Interviewer: The target is a MOSC domain-containing protein from Chloroflexota.

Target sequence: MPQIRSLAVNTGKQKEMKYEQKIKLIEHFGIEGDRFSKYNDSRQIMMVDGKLYDLHNLKKGVLRENILIDDLDINSLNEGQIISVNNSIQLKVTLVKDACASISYNDPDVIKKLQGNMYAFVTPLETGYISINDEIEIL

Starting minibinder: NPLERQIAEVAQELLQALQRAANGEATPEEFERIYYLALSLQVLIEELEEAESGEGDEDDAPYRSPRQ

In silico complex, binder last:
Amino acid sequence: MPQIRSLAVNTGKQKEMKYEQKIKLIEHFGIEGDRFSKYNDSRQIMMVDGKLYDLHNLKKGVLRENILIDDLDINSLNEGQIISVNNSIQLKVTLVKDACASISYNDPDVIKKLQGNMYAFVTPLETGYISINDEIEIL
Amino acid sequence: NPLERQIAEVAQELLQALQRAANGEATPEEFERIYYLALSLQVLIEELEEAESGEGDEDDAPYRSPRQ
């Protein structure tokens, strides 16, 4: 069952990600308090497949994602798709991007492990809260 | 420059929202939207300044920058 494994807010450059049980989404803006929240942007909220951490034994937060998801194939997502969280808040996929292009960390081993994997970015279509263990559905 | 285009788009939306507020036509929801539009401009202007100075190149999340 696709579901949220963890939620994190980026509160500033070079600050550790702040992990939360619940976060507030602001319609078309992003996560309240997150460094990347802004209108008219395709990179507001970053979703990552939890398998990337599991398969490669990555350190918590190394990919700087906002939403870590279980049992959802991120590589299968397309721009414009609508995702429902807890049958309540809808998210729209705004960008699907090759994870290898995200070389924030100068570790060639991590870059090689990310080959063939995508990150997904979403924008909230309404204001509301999402929580760890909320169910995800692609509509 | 994609950042400059984003700034212009957000600024235009903010201007239109402020004009509605000045005309007595803004709801509480519109004032909340004005607040987040203003925050968006601040973030985008900071990103533009970093991109022009080169400081953004050492960002710990460069993949979330506008298309550069």
């Amino acid at each position: 069952m696709p579901q949220i494994r963890s939620l994190a807010v980026n509160t500033g450059k070079q600050k550790e990600m702040k992990y939360e049980q619940k976060i507030k989404l602001i319609e078309h803006f992003g996560i309240e308090g997150d460094r990347f929240s802004k209108y008219n942007d395709s990179r507001q909220i970053m979703m990552v497949d939890g398998k990337l951490y599991d398969l490669h034994n990555l350190k918590k937060g190394v990919l700087r994602e906002n939403i870590l998801i279980d049992d959802l194939d991120i590589n299968s997502l397309n721009e414009g798709q609508i995702i429902s969280v807890n049958n309540s808040i809808q998210l729209k996929v705004t960008l699907v991007k090759d994870a290898c292009a995200s070389i924030s960390y100068n570790d060639p081993d991590v870059i090689k492990k990310l080959q063939g994997n995508m990150y997904a970015f979403v924008t909230p279509l309404e204001t509301g809260y999402i929580s760890i263990n909320d169910e995800i559905e692609i509509l | 420059n994609p950042l400059e285009r984003q700034i212009a788009e957000v600024a235009q939306e903010l201007l239109q929202a402020l004009q509605r507020a000045a005309n007595g036509e803004a709801t509480p929801e519109e004032f909340e939207r004005i607040y987040y539009l203003a925050l968006s401009l601040q973030v985008l202007i900071e990103e533009l300044e970093e991109a022009e100075s080169g400081e953004g190149d050492e960002d710990d999340a460069p993949y979330r920058s506008p298309r550069q």

Designer: All structures and binding effects here are computed from modelled interfaces, not measured.

Interviewer: The first candidate is p.Glu9Lys, in the binder's first helix, where glutamate only grazes target Asn40. What happens?

Designer: It scores above the starting design and becomes the current lead. Lysine also just brushes Asn40, so the contacts don't explain the gain.

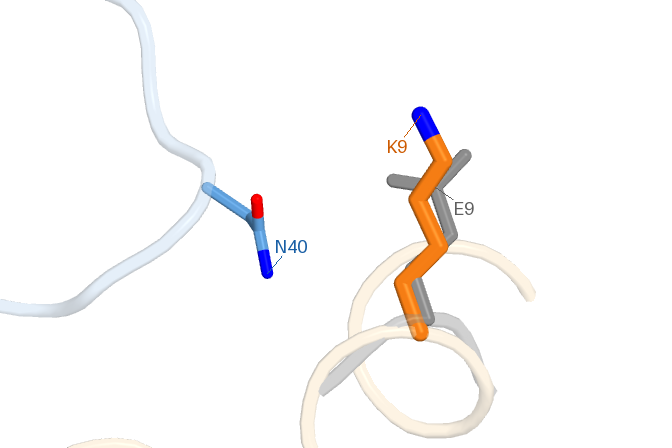
The p.Glu9Lys mutation beside target Asn40, with the old side chain gray, the new one orange and target residues blue. The close-ups each come from a single predicted structure, whose polar contacts are dashed; some don't hold up in repeat predictions, and the text doesn't count them.

Interviewer: Next come p.Leu37Tyr and p.Pro62Ala. Leu37, in the second helix, rests on target Tyr39, while Pro62, in the binder's tail loop, lightly touches target Ser104.

Designer: The pair is predicted to be harmful. Tyrosine still meets Tyr39 and alanine grazes target Ile103, but binder Glu13 loses its hydrogen bond to target Asn40, and binder Arg33 leaves Tyr39. A bulkier ring might displace its neighbours, or alanine might loosen the tail.

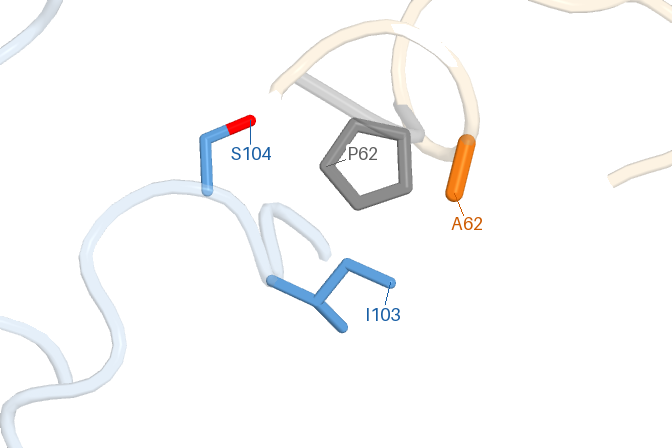
The p.Pro62Ala mutation with target Ile103 and Ser104.

Interviewer: What about p.Val43His with p.Tyr63Gln? Val43, in the second helix, lies against target Lys38. In the tail, Tyr63 contacts target Met46 and Phe121 and hydrogen-bonds to target Arg43 and Leu63.

Designer: This is predicted to improve binding, and both mutations enter the current lead. Histidine sits against target Arg35 and Ser37, hydrogen-bonding to the Ser37 backbone. Glutamine keeps the Arg43 bond and reaches target Ala99 and Tyr119. Valine's side chain cannot form hydrogen bonds, so histidine may suit this polar loop better, though neither mutation is isolated.

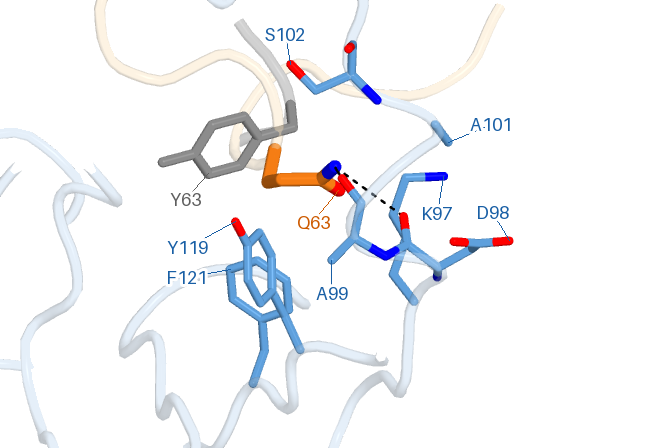
The p.Tyr63Gln mutation among target residues including Ala99, Tyr119 and Phe121.

Interviewer: In the current lead, Lys9 leans on target Asn40. How does p.Lys9Asn fare?

Designer: It is predicted to be harmless, with no gain, so lysine stays. The shorter asparagine makes no lasting target contact, suggesting that this touch contributes little.

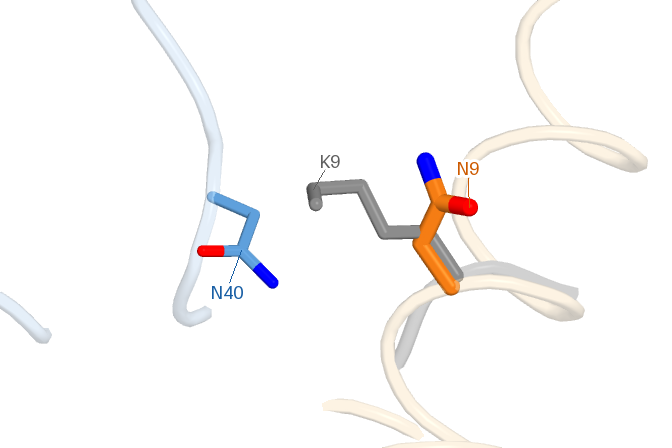
The p.Lys9Asn mutation near target Asn40.

Interviewer: Now p.Ser40Asn, in the second helix. Serine fits against target Lys38 and hydrogen-bonds to the backbone of target Tyr39.

Designer: The predicted effect is strongly negative. Asparagine keeps those contacts and adds target Phe29, but the first helix suffers: binder Gln6 loses its bond to target Asp41, and binder Lys9 and Glu13 lose target Asn40. The larger side chain probably wedges that helix away.

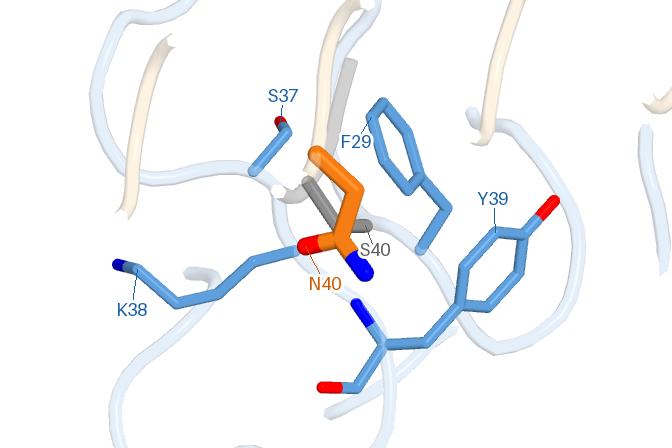
The p.Ser40Asn mutation with target Phe29, Ser37, Lys38 and Tyr39.

Interviewer: Near the tail's end, binder Arg67 sits close to another positive charge, target Arg43. What does p.Arg67Gln do?

Designer: It scores level with the current lead and isn't kept. Glutamine only skims target Arg43 and Lys97. Any repulsion was apparently minor, perhaps because the chain end can move aside.

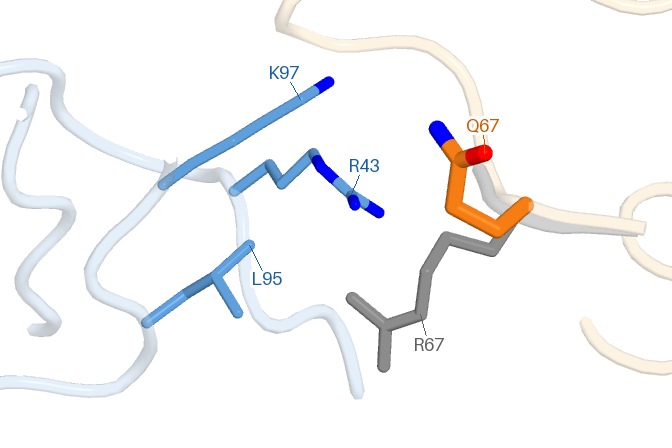
The p.Arg67Gln mutation with target Arg43, Leu95 and Lys97.

Interviewer: Take p.His43Gln with p.Pro62Glu. His43 holds target Arg35 and Ser37, and Pro62 now lies against target Ser102 and Ser104.

Designer: That candidate scores far below the current lead. Glutamine retains Arg35 but loses the Ser37 hydrogen bond, glutamate shifts to target Ile103, and binder Glu58 lets go of target Asn106. The missing bond or the loss of proline's stiffness could be responsible.

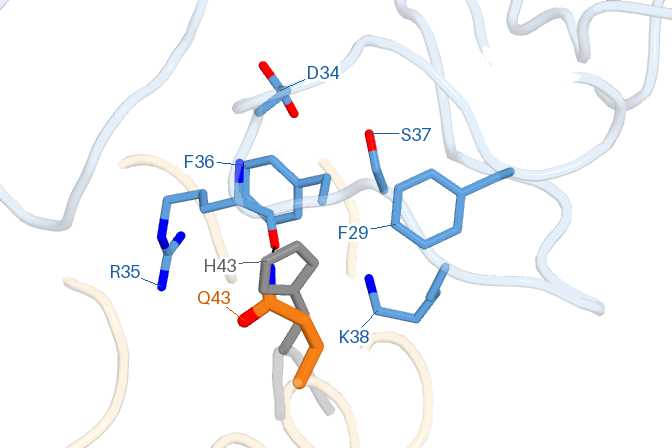
The p.His43Gln mutation with target residues including Arg35, Ser37 and Lys38.

Interviewer: And p.His43Leu with p.Arg67Glu? These replace the histidine bonded to target Ser37 and the arginine near target Arg43.

Designer: They are predicted to be severely damaging. No reliable bound arrangement emerges, so there are no new contacts to read. Leucine's side chain cannot supply histidine's hydrogen bond, but this pair alone can't assign blame.

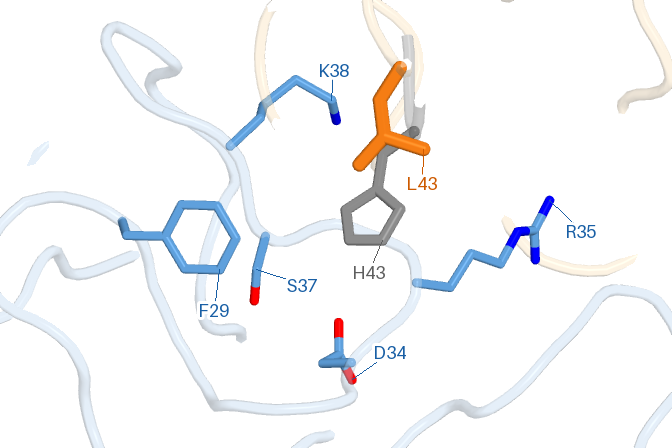
The p.His43Leu mutation with target residues including Asp34, Arg35 and Ser37.

Interviewer: Then consider p.Arg67Glu by itself, reversing the charge beside target Arg43.

Designer: It is predicted to be tolerated, without benefit, and is left out. Glutamate hardly reaches Arg43 and forms no salt bridge. That points to leucine at binder position 43 as the likely problem in the previous pair.

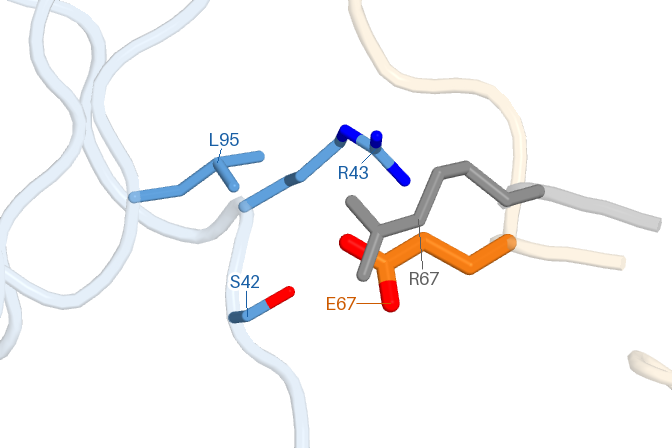
The p.Arg67Glu mutation with target Ser42, Arg43 and Leu95.

Interviewer: What of p.His43Arg with p.Glu58Gln? His43 has its hold on target Arg35 and Ser37, and the tail's Glu58 touches and hydrogen-bonds to target Asn106.

Designer: The combination is predicted to impair binding. Arginine bonds to the backbones of target Asp34 and Ser37, while glutamine's backbone bonds to target Gln14. However, binder Glu50 loses its salt bridge to target Arg35 and its packing against target Lys13. Extra positive charge may be unwelcome beside Arg35, though the tail mutation could also contribute.

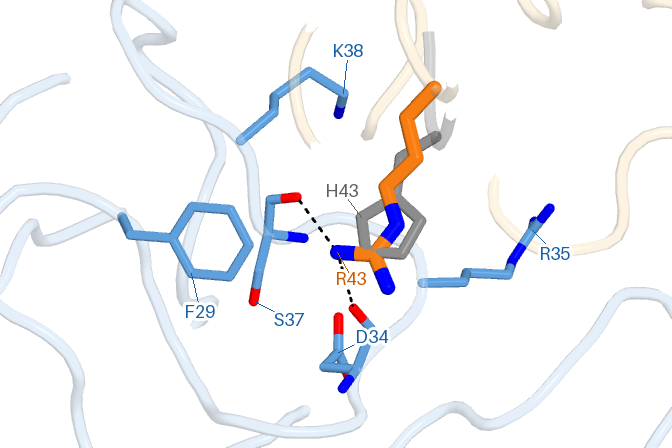
The p.His43Arg mutation with target residues including Asp34, Arg35 and Ser37.

Interviewer: Next are p.Glu13Leu and p.Ala61Gly. Glu13, in the first helix, hydrogen-bonds to target Asn40, and the tail's Ala61 touches target Phe36.

Designer: The predicted effect is neutral, so the current lead stands. Leucine finds no stable partner, but glycine's backbone bonds to target Ser104, and binder Pro62 gains target Met46 and Tyr119. Gains in the tail may offset losses at the helix, or neither may matter much.

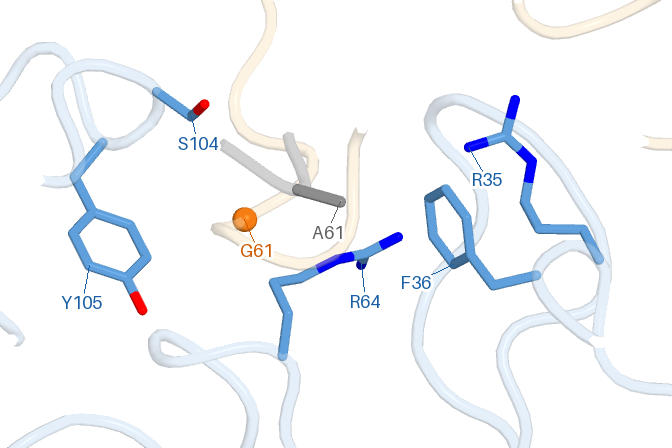
The p.Ala61Gly mutation with target residues including Phe36 and Ser104.

Interviewer: How about p.Glu58Pro with p.Gln63Tyr? Glu58 bonds to target Asn106, while Gln63 bonds to target Arg43 and Ala99 and rests on target Tyr119.

Designer: These are predicted to be advantageous, and both join the current lead. Proline settles against target Ser104. The restored tyrosine nestles among target Phe36, Met46 and Phe121, hydrogen-bonding to target Asn66 and the backbone of target Arg64. Proline may steady the tail while the ring fills a hydrophobic patch, but their contributions can't be separated.

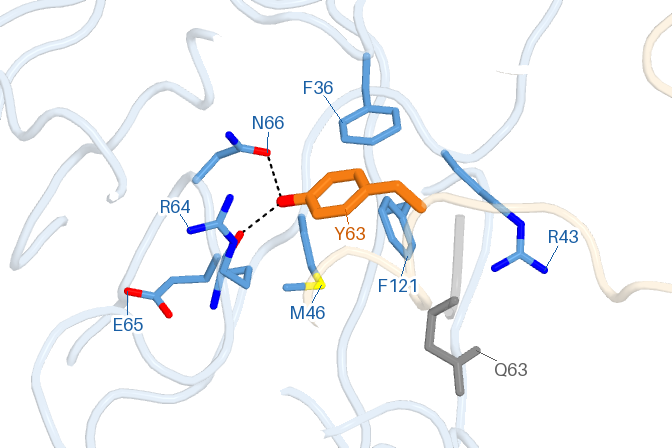
The p.Gln63Tyr mutation, with the old binder laid onto the new pose, among target residues including Phe36, Met46, Asn66 and Phe121.

Interviewer: In the second helix, Arg33 lies against target Tyr39. What follows from p.Arg33Tyr?

Designer: It scores about the same as the current lead and isn't adopted. Tyrosine meets the same ring, so either side chain seems to provide enough surface.

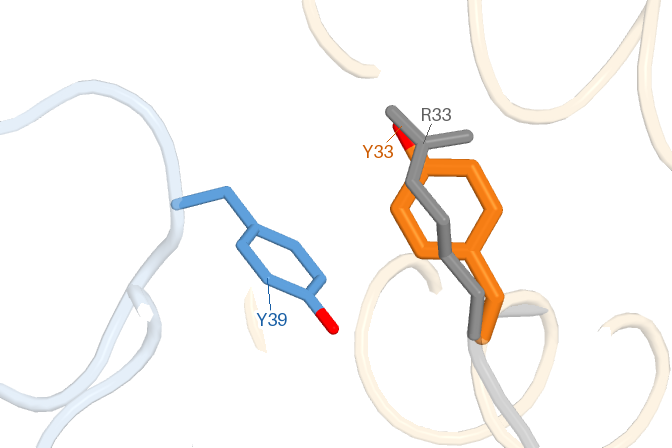
The p.Arg33Tyr mutation beside target Tyr39.

Interviewer: Here is p.Ser40Asn on the updated lead, where serine still touches target Lys38 and bonds to the Tyr39 backbone.

Designer: It is predicted to be harmful, though less so than before. Asparagine again adds target Phe29, and the first helix again loses its contacts with target Asn40 and Asp41. The repeat supports the idea that space here is tight.

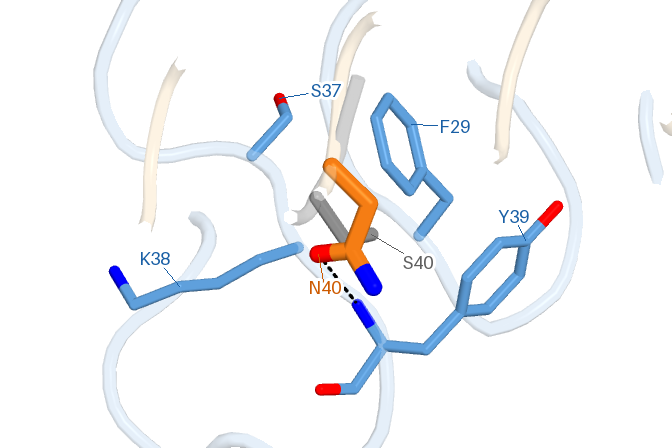
The p.Ser40Asn mutation with target Phe29, Ser37, Lys38 and Tyr39.

Interviewer: Now p.Leu39His with p.Glu55Arg. Leu39, in the second helix, covers target Phe29, and the tail's Glu55 scarcely touches target Gln14.

Designer: The predicted effect is heavily negative, with no dependable docking position. Polar histidine may cover Phe29 poorly, or arginine may be repelled by this basic part of the target. Without contacts, both are conjectures.

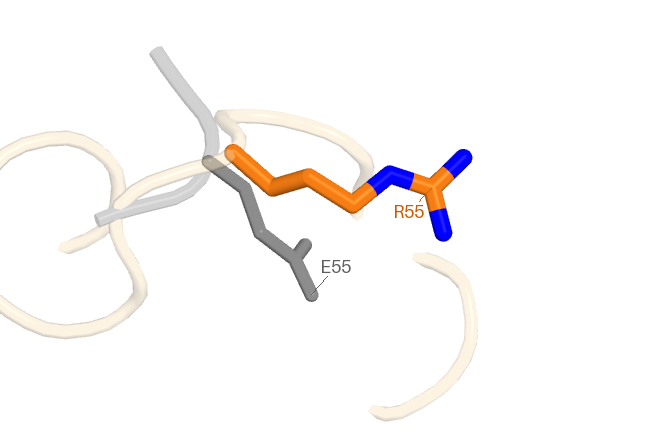
The p.Glu55Arg mutation, with the variant laid onto the earlier design's pose and no target residue close enough to draw.

Interviewer: What about p.Leu37Phe with p.Arg64Phe? Leu37 rests on target Tyr39, and binder Arg64, in the tail, is near the like-charged target Arg35.

Designer: The candidate scores below the current lead. The new rings meet target Tyr39 and Phe36 respectively, but binder Arg33 leaves Tyr39, Lys9 leaves target Asn40, and Glu47 loses its salt bridge to target Lys38. Arg33 was also displaced with tyrosine at 37, hinting at crowding, although both candidates carry a second mutation.

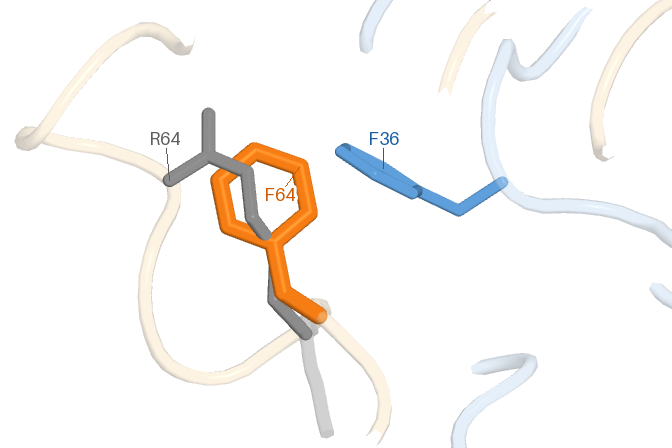
The p.Arg64Phe mutation beside target Phe36.

Interviewer: Consider p.Tyr36Asn with p.Asp59Ser. Tyr36, in the second helix, spans target Ile26, Phe29 and Tyr39 and hydrogen-bonds to target Glu32. The tail's Asp59 touches target Arg64.

Designer: This is predicted to impair binding severely, and no convincing complex forms. Asparagine is probably too small and polar to replace that broad ring, though removing aspartate's charge may hurt too.

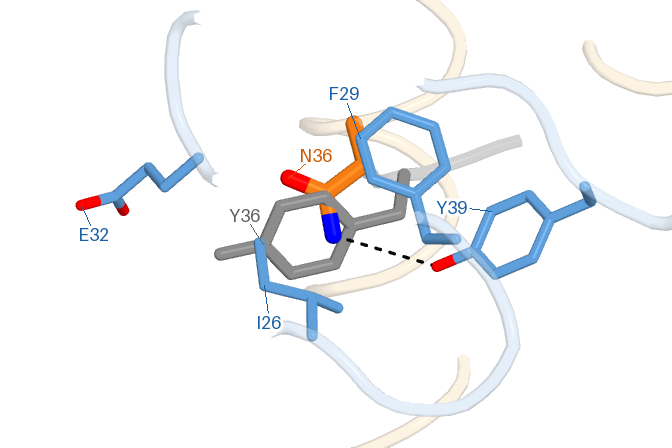
The p.Tyr36Asn mutation with target Ile26, Phe29, Glu32 and Tyr39.

Interviewer: And p.Lys9Arg with p.His43Gln? Lys9 touches target Asn40, while His43 rests on target Arg35 and bonds to the Ser37 backbone.

Designer: It scores well below the current lead, a large drop. Arginine keeps no regular contact. Glutamine touches target Arg35 and Lys38 without the Ser37 bond, and the salt bridges from binder Glu47 to Lys38 and binder Glu50 to Arg35 disappear. Since position 9 tolerated losing its contact earlier, glutamine is the likelier cause.

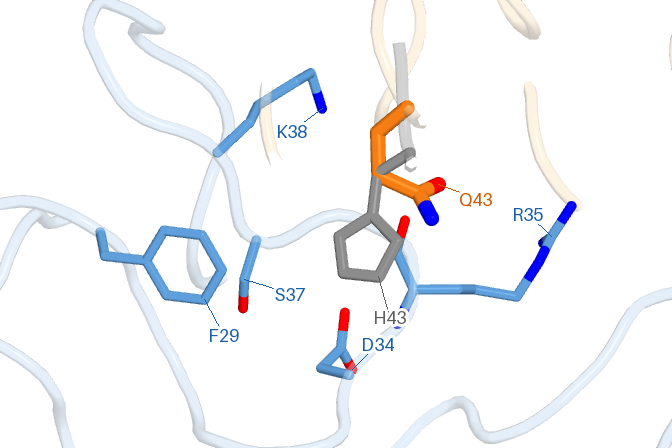
The p.His43Gln mutation with target residues including Arg35, Ser37 and Lys38.

Interviewer: Which design comes out best overall?

Designer: The one carrying p.Glu9Lys, p.Val43His and p.Glu58Pro, with Tyr63 back as it began. It scores far above the starting design, and its interface is predicted with confidence.

Final sequence: NPLERQIAKVAQELLQALQRAANGEATPEEFERIYYLALSLQHLIEELEEAESGEGDPDDAPYRSPRQ

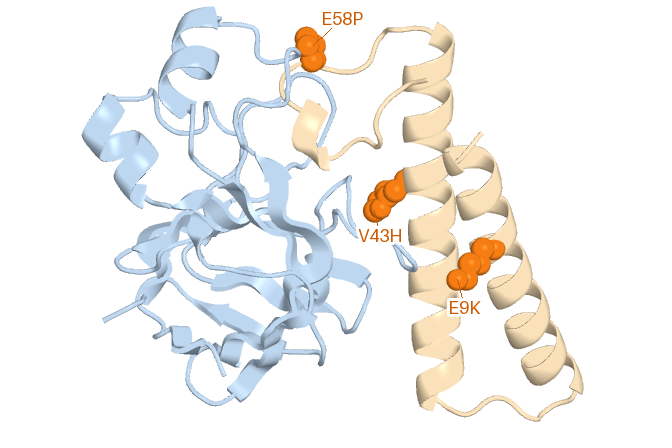
The final complex, with the target pale blue, the binder pale orange and side chains that differ from the start as orange spheres.

Interviewer: So what does this target want from a binder?

Designer: The predictions favor a second helix with aromatic Tyr36 and hydrophobic Leu39 covering the patch around target Phe29, and leucine at 37 against target Tyr39. Small Ser40 bonds to the target backbone and appears to leave room for binder Gln6 and Glu13 to reach target Asn40 and Asp41. Histidine is favored at 43, bonded to the backbone of target Ser37, with acidic Glu47 and Glu50 pairing with target Lys38, Lys13 and Arg35.

In the tail, they favor Pro58 together with Tyr63, whose ring lies on target Phe36, Met46 and Phe121. Binder Asp60 pairs with target Arg35 and Arg64, and Pro62 rests on target Met46 and Tyr119. Binder positions 33 and 67 look permissive, and 9 accepts lysine or asparagine.

The clearest thing to avoid is asparagine at binder position 40, followed by leucine, glutamine or arginine at 43. On weaker evidence from paired mutations, the predictions also disfavor rings at 37, asparagine at 36, histidine at 39 and replacing Pro62.